# A nanobody against a helical surface of a Rhodanobacter transposase

A tryptophan, with its broad, flat indole ring, was the most distinctive residue of the site examined here. It lay among helical leucine, isoleucine, alanine and arginine residues of an IS204/IS1001/IS1096/IS1165 family transposase from Rhodanobacter sp. 115. The binder was a nanobody of 120 residues.

Target sequence: MLDFHVEAARAREDFSDVRRVSADERSARKGQRFLTLFCDLAARRLLFAVQGRKADTFKAFAGDLAAHGGDAAAITDVSLDLGAAYQAGTREYCPNAKISFDPFHVVALANEALDQVRRAEVKQVDGLKGIRWGTLKDAANWTRKQIDEMHWLQRSNLQTARAWRLKQALRAVFAKGGHLAQATILLDGWIHWARRCRLTPFKRLAANHQEAPRRHS

Starting nanobody: QVQLVESGGGLVQPGGSLRLSCAASGFTVSEAFMSWVRQAPGEGFEWVSSITPDGDTFDGDSAKGRFTTSRDDAKNTLYLQMSNLQPEDTGVYYCATLYAEGPGGASTSWGQGTQVTVSS

All structures and effects described here were computed, and none was measured. Residues are numbered sequentially along each chain, without an antibody numbering scheme. Each candidate carried one change to the nanobody and was compared with the working design, the best obtained up to that point.

## CDR3 and the phenylalanines of CDR1 and CDR2

With Tyr99 changed to His in CDR3, the nanobody's predicted hold on the target stayed about the same. Tyrosine only grazed the target's Ala172, and histidine did likewise. Exchanging one polar ring for another probably mattered little because neither was much engaged. Tyr99 was kept.

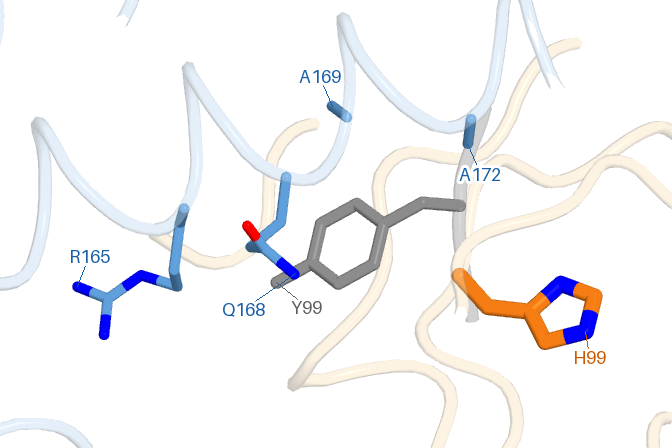
Tyr99 to His near the target's Gln168, Ala169 and Ala172, with the old side chain in gray, the new one in orange and target residues in blue. Each close-up shows one of several predicted models, with close polar atoms joined by dashes; a bond that most other predictions lack is treated as absent in the text.

The computed effect of Phe33 to Arg, in CDR1, was strongly unfavorable to binding. Phenylalanine had rested against the target's Gly189 and Trp193, whereas the arginine candidate gave no reliable model of the complex. Glycine leaves a flat patch on a helix that a ring can cover, and burying a charge there would probably be costly. The change was discarded.

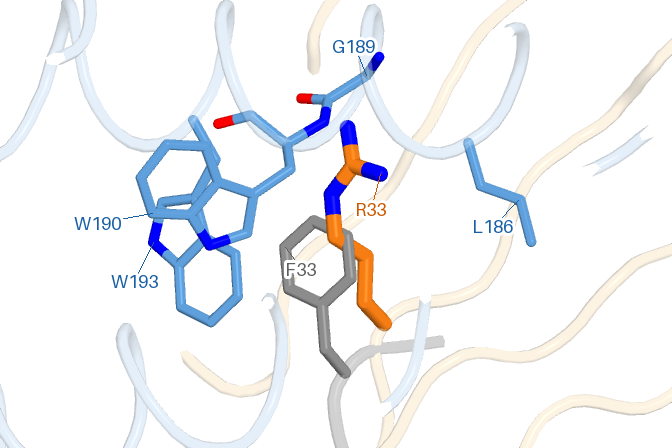
Phe33 to Arg, shown with the target's Leu186, Gly189, Trp190 and Trp193.

Phe58 to Ser, in CDR2, made the nanobody a weaker binder in the prediction. The ring had packed against the target's Trp193 and Arg196. Serine touched His192 and formed a hydrogen bond to Arg196, but no longer reached Trp193. An exposed hydrogen bond competes with water, and this one apparently did not repay the lost nonpolar contact. Phe58 stayed.

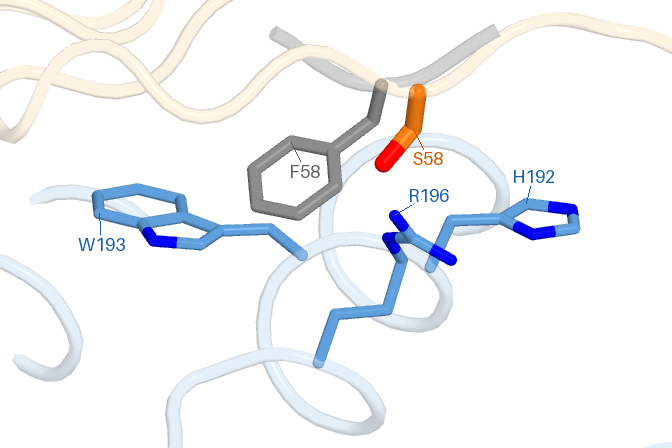
Phe58 to Ser beside the target's His192, Trp193 and Arg196.

Given Ala96 to Phe, at the base of CDR3, the candidate was expected to fall far short of the working design in binding. Alanine's methyl group had sat against the target's Leu186, and with phenylalanine the complex could not be modelled with confidence. The ring was probably too large for the space, and it was not adopted.

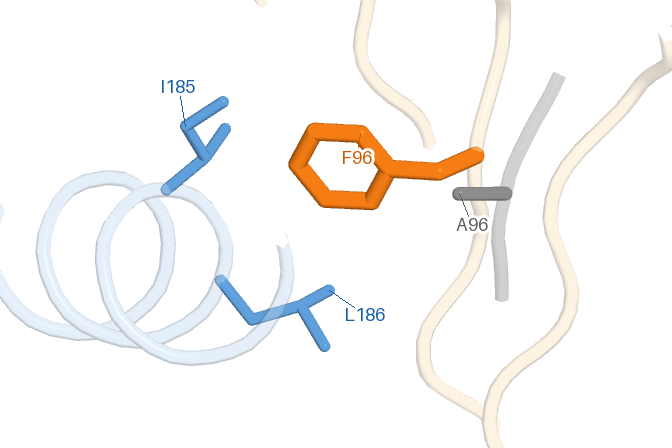
Ala96 to Phe next to the target's Ile185 and Leu186.

The candidate carrying Ala100 to Ser, also in CDR3, was predicted to bind more strongly than the working design. Alanine had made no consistent contact, and serine only brushed the target's Gln168. So light a touch did not explain the gain, although a hydroxyl may suit this polar edge or influence the shape of the loop. Ser100 was carried forward into the working design.

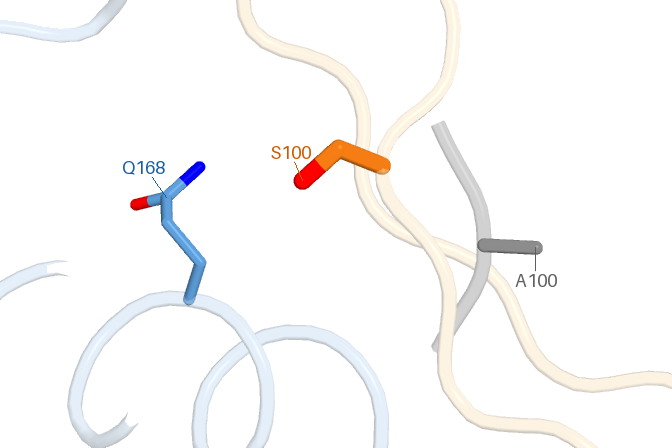
Ala100 to Ser near the target's Gln168, with the old binder laid onto the new pose.

## The surface around the target's Gly189 and Leu186

When Ser50 in CDR2 was changed to Gln, the modelled hold on the target loosened. Serine had scarcely touched the target's Gly189, whereas glutamine packed against it and formed a hydrogen bond to its backbone. Elsewhere, the nanobody's Trp47 and Trp110 gained contact with the target's Ile185, and its Thr108 with Ala172.

Against these gains, the nanobody's Phe33 lost the target's Trp190, its Ala96 lost Leu186, and its Glu46 lost a salt bridge to Arg215. The longer side chain seemed to have won its hydrogen bond by shifting the surrounding fit. Ser50 was retained.

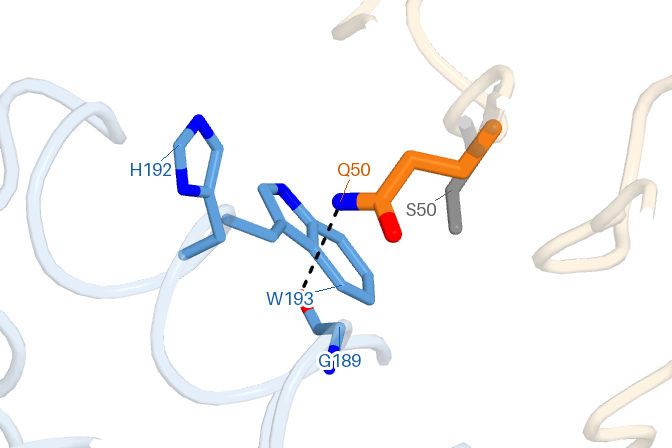
Ser50 to Gln facing the target's Gly189, His192 and Trp193.

The predicted effect of Thr108 to Ile, in CDR3, was roughly neutral. Threonine had lightly touched the target's Ala172, Ala175, Gly178 and Leu186. Isoleucine packed against Val173, Ala183 and Leu186, a natural setting for a hydrocarbon side chain, while the salt bridge from the nanobody's Glu46 to Arg215 disappeared. The gain and loss may have cancelled, or both may have been minor. The working design kept Thr108.

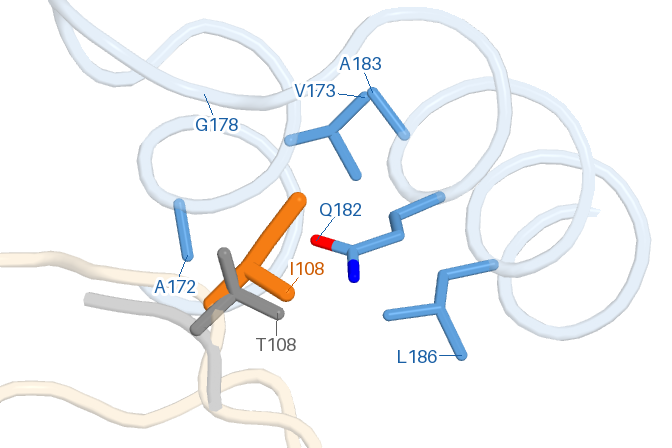
Thr108 to Ile among the target's Ala172, Val173, Ala183 and Leu186.

Ser50 to Gly made the nanobody bind less well, according to the computation. Serine's faint contact with the target's Gly189 vanished. The nanobody's Thr108 settled against Leu186, but the contact of its Phe33 with Trp190 and the Glu46 salt bridge were lost, as they had been with glutamine. Since both a larger and a smaller residue fared worse, serine may have been the size that kept its neighbors seated, and it remained in place.

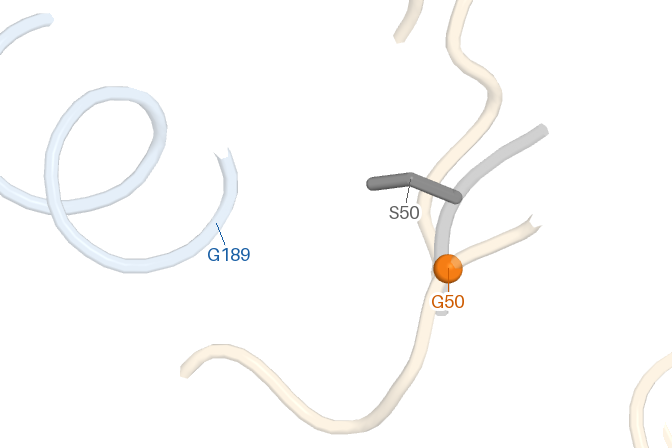
Ser50 to Gly opposite the target's Gly189.

With Thr52 changed to Tyr in CDR2, the candidate was expected to trail the working design in binding by a wide margin. Threonine had packed against the target's Trp193, and tyrosine yielded no dependable bound structure. Aromatic rings can stack well, but only where there is room, and the compact threonine may already have filled the gap. The change was dropped.

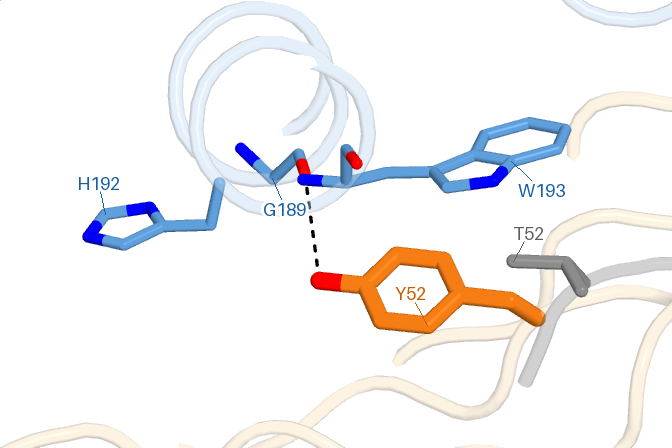
Thr52 to Tyr, shown with the target's Gly189, His192 and Trp193.

The Phe33 to Leu candidate was predicted to bind more weakly than the working design. By this stage the CDR1 phenylalanine covered the target's Gly189, Trp190 and Trp193. Leucine kept both tryptophans but left Gly189. The nanobody's Thr108 gained contact with Ala172, and its Glu46 again lost the salt bridge. Leucine was less damaging than arginine had been, which suggested that nonpolar character supplied part of the fit and the flat ring supplied more. Phe33 was kept.

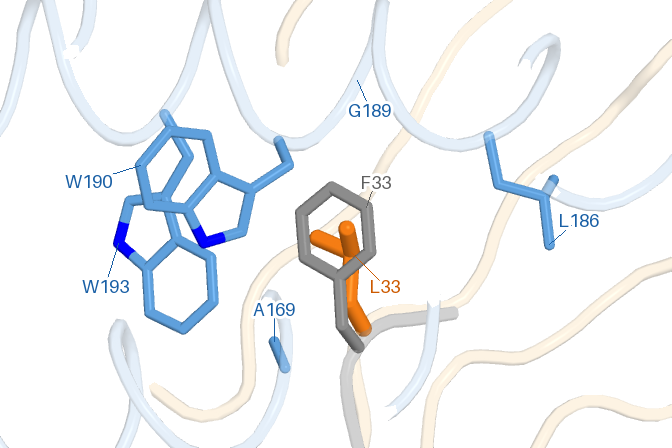
Phe33 to Leu against the target's Gly189, Trp190 and Trp193.

## CDR3 and the CDR2 flank

With Gly104 changed to Asp in CDR3, the predicted grip on the target was essentially unaltered. Glycine had just reached the target's Ala139 and Ala140, and aspartate found no lasting partner. A carboxylate left in water would be expected to contribute little, so the result was consistent with a peripheral position. The change was not carried forward.

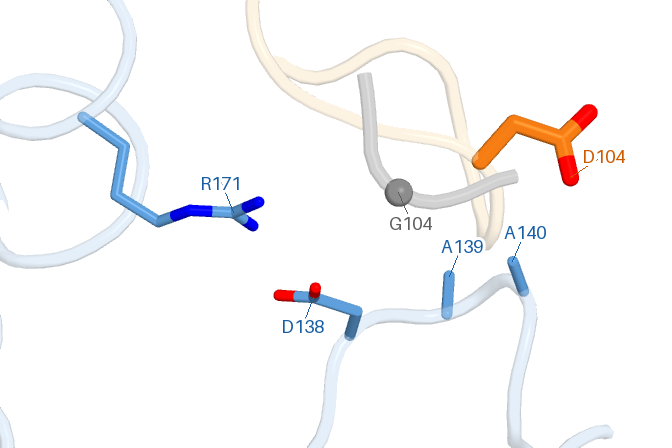
Gly104 to Asp near the target's Asp138, Ala139, Ala140 and Arg171.

The computed effect of Phe58 to Val, in CDR2, was favorable to binding. In the working design, phenylalanine touched the target's His192, Trp193 and Arg196. Valine gave up Arg196 but held the other two. Unlike serine, it preserved nonpolar packing on Trp193, which may explain why the two smaller residues behaved so differently. Its advantage over phenylalanine was not evident from the contacts, though a compact side chain may have fitted more easily. Val58 joined Ser100 in the working design.

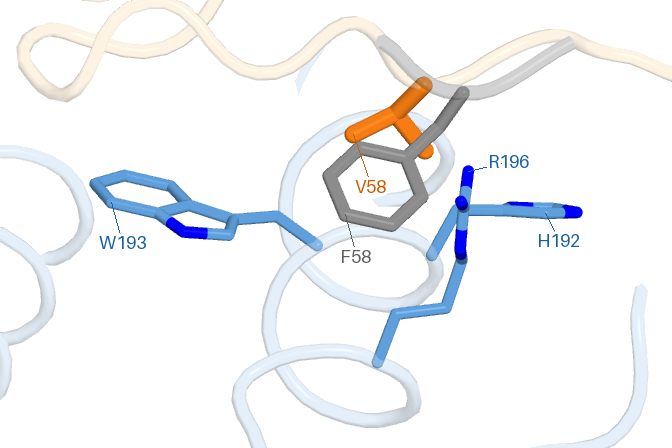
Phe58 to Val beside the target's His192, Trp193 and Arg196.

Ala96 to Val, in CDR3, left the nanobody binding about as well as before in the prediction. Valine kept alanine's contact with the target's Leu186, but the nanobody's Leu98 and Trp110 both lost theirs, while its Thr108 gained a hydrogen bond to the backbone of Ala172. The extra bulk seemed merely to redistribute the packing. The position thus appeared to have room for valine but not for phenylalanine, and Ala96 stayed.

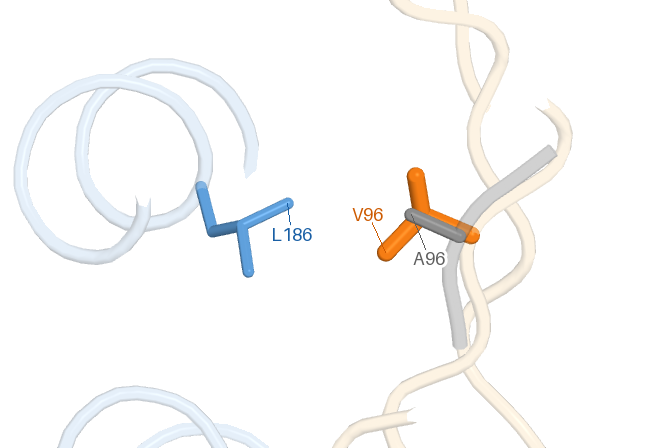
Ala96 to Val against the target's Leu186.

Given Pro53 to Glu, in CDR2, the candidate was expected to bind far less well than the working design. Proline had packed against the target's Arg165 and Trp193, and no trustworthy complex emerged with glutamate. Although an acid might seem suited to a neighboring arginine, the change removed a rigid, nonpolar ring that probably both shaped the loop and fitted the indole. Pro53 was retained.

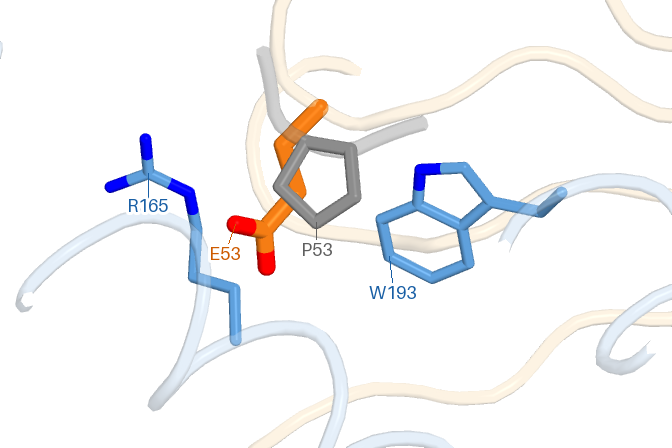
Pro53 to Glu, shown with the target's Arg165 and Trp193.

The candidate with Asp54 changed to Gln, in the same loop, was predicted to bind about as strongly as the working design. Aspartate had formed salt bridges with the target's Arg162 and Arg165, whereas glutamine simply lay against Arg162. Ion pairs at an exposed edge may bring little net benefit, because each charge gives up water to form them. Asp54 was left in place.

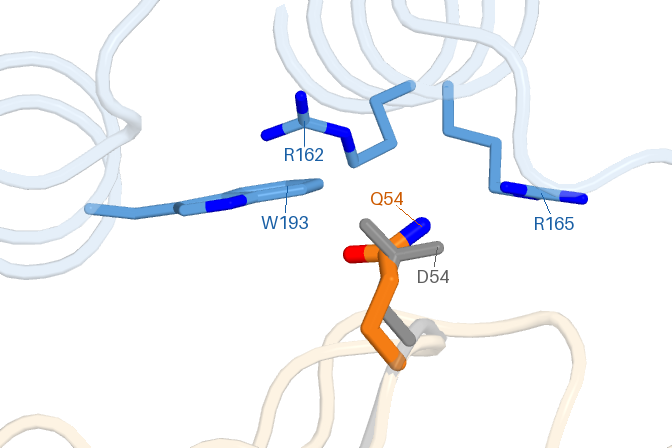
Asp54 to Gln near the target's Arg162, Arg165 and Trp193.

## What the target wanted from a binder

The best design combined Ala100 to Ser with Phe58 to Val. It was predicted to bind far better than the starting nanobody, although its modelled interface carried only moderate confidence.

Final nanobody: QVQLVESGGGLVQPGGSLRLSCAASGFTVSEAFMSWVRQAPGEGFEWVSSITPDGDTVDGDSAKGRFTTSRDDAKNTLYLQMSNLQPEDTGVYYCATLYSEGPGGASTSWGQGTQVTVSS

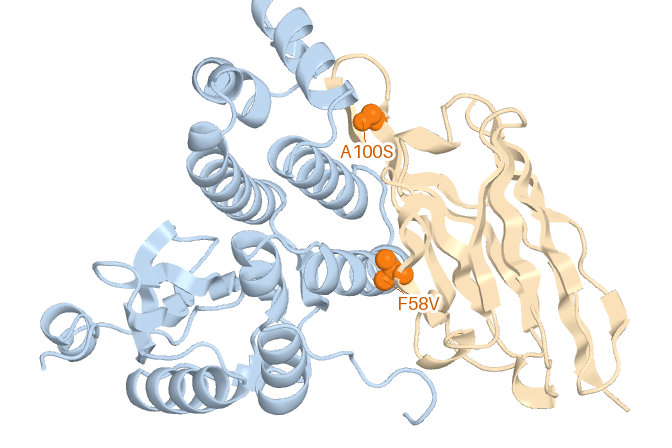
The whole final complex, with the target in pale blue, the nanobody in pale orange and the changed side chains, Val58 and Ser100, as orange spheres.

The predictions favored close, mostly nonpolar packing around the target's Trp193. On the nanobody, this meant a flat aromatic ring at position 33 spanning Gly189 and both tryptophans, a compact threonine at 52, proline at 53 and valine at 58. Serine was preferred at 50 over both a larger and a smaller residue, and at 100 over alanine.

A second nonpolar patch, around the target's Ile185 and Leu186, favored a small side chain at nanobody position 96, either alanine or valine. The nanobody's Val37, Phe45, Leu98 and Trp110 also covered this patch, and its Trp47 lay against Gly189 and His192, but these positions were never varied. Positions 54, 99, 104 and 108 each tolerated the one change tried.

The predictions argued against charged replacements at 33 and 53, large rings at 52 and 96, and serine at 58. In these models, a new hydrogen bond did not make up for lost packing, and preserving the fit around the target's tryptophans appeared to matter more than keeping the salt bridges to its arginines.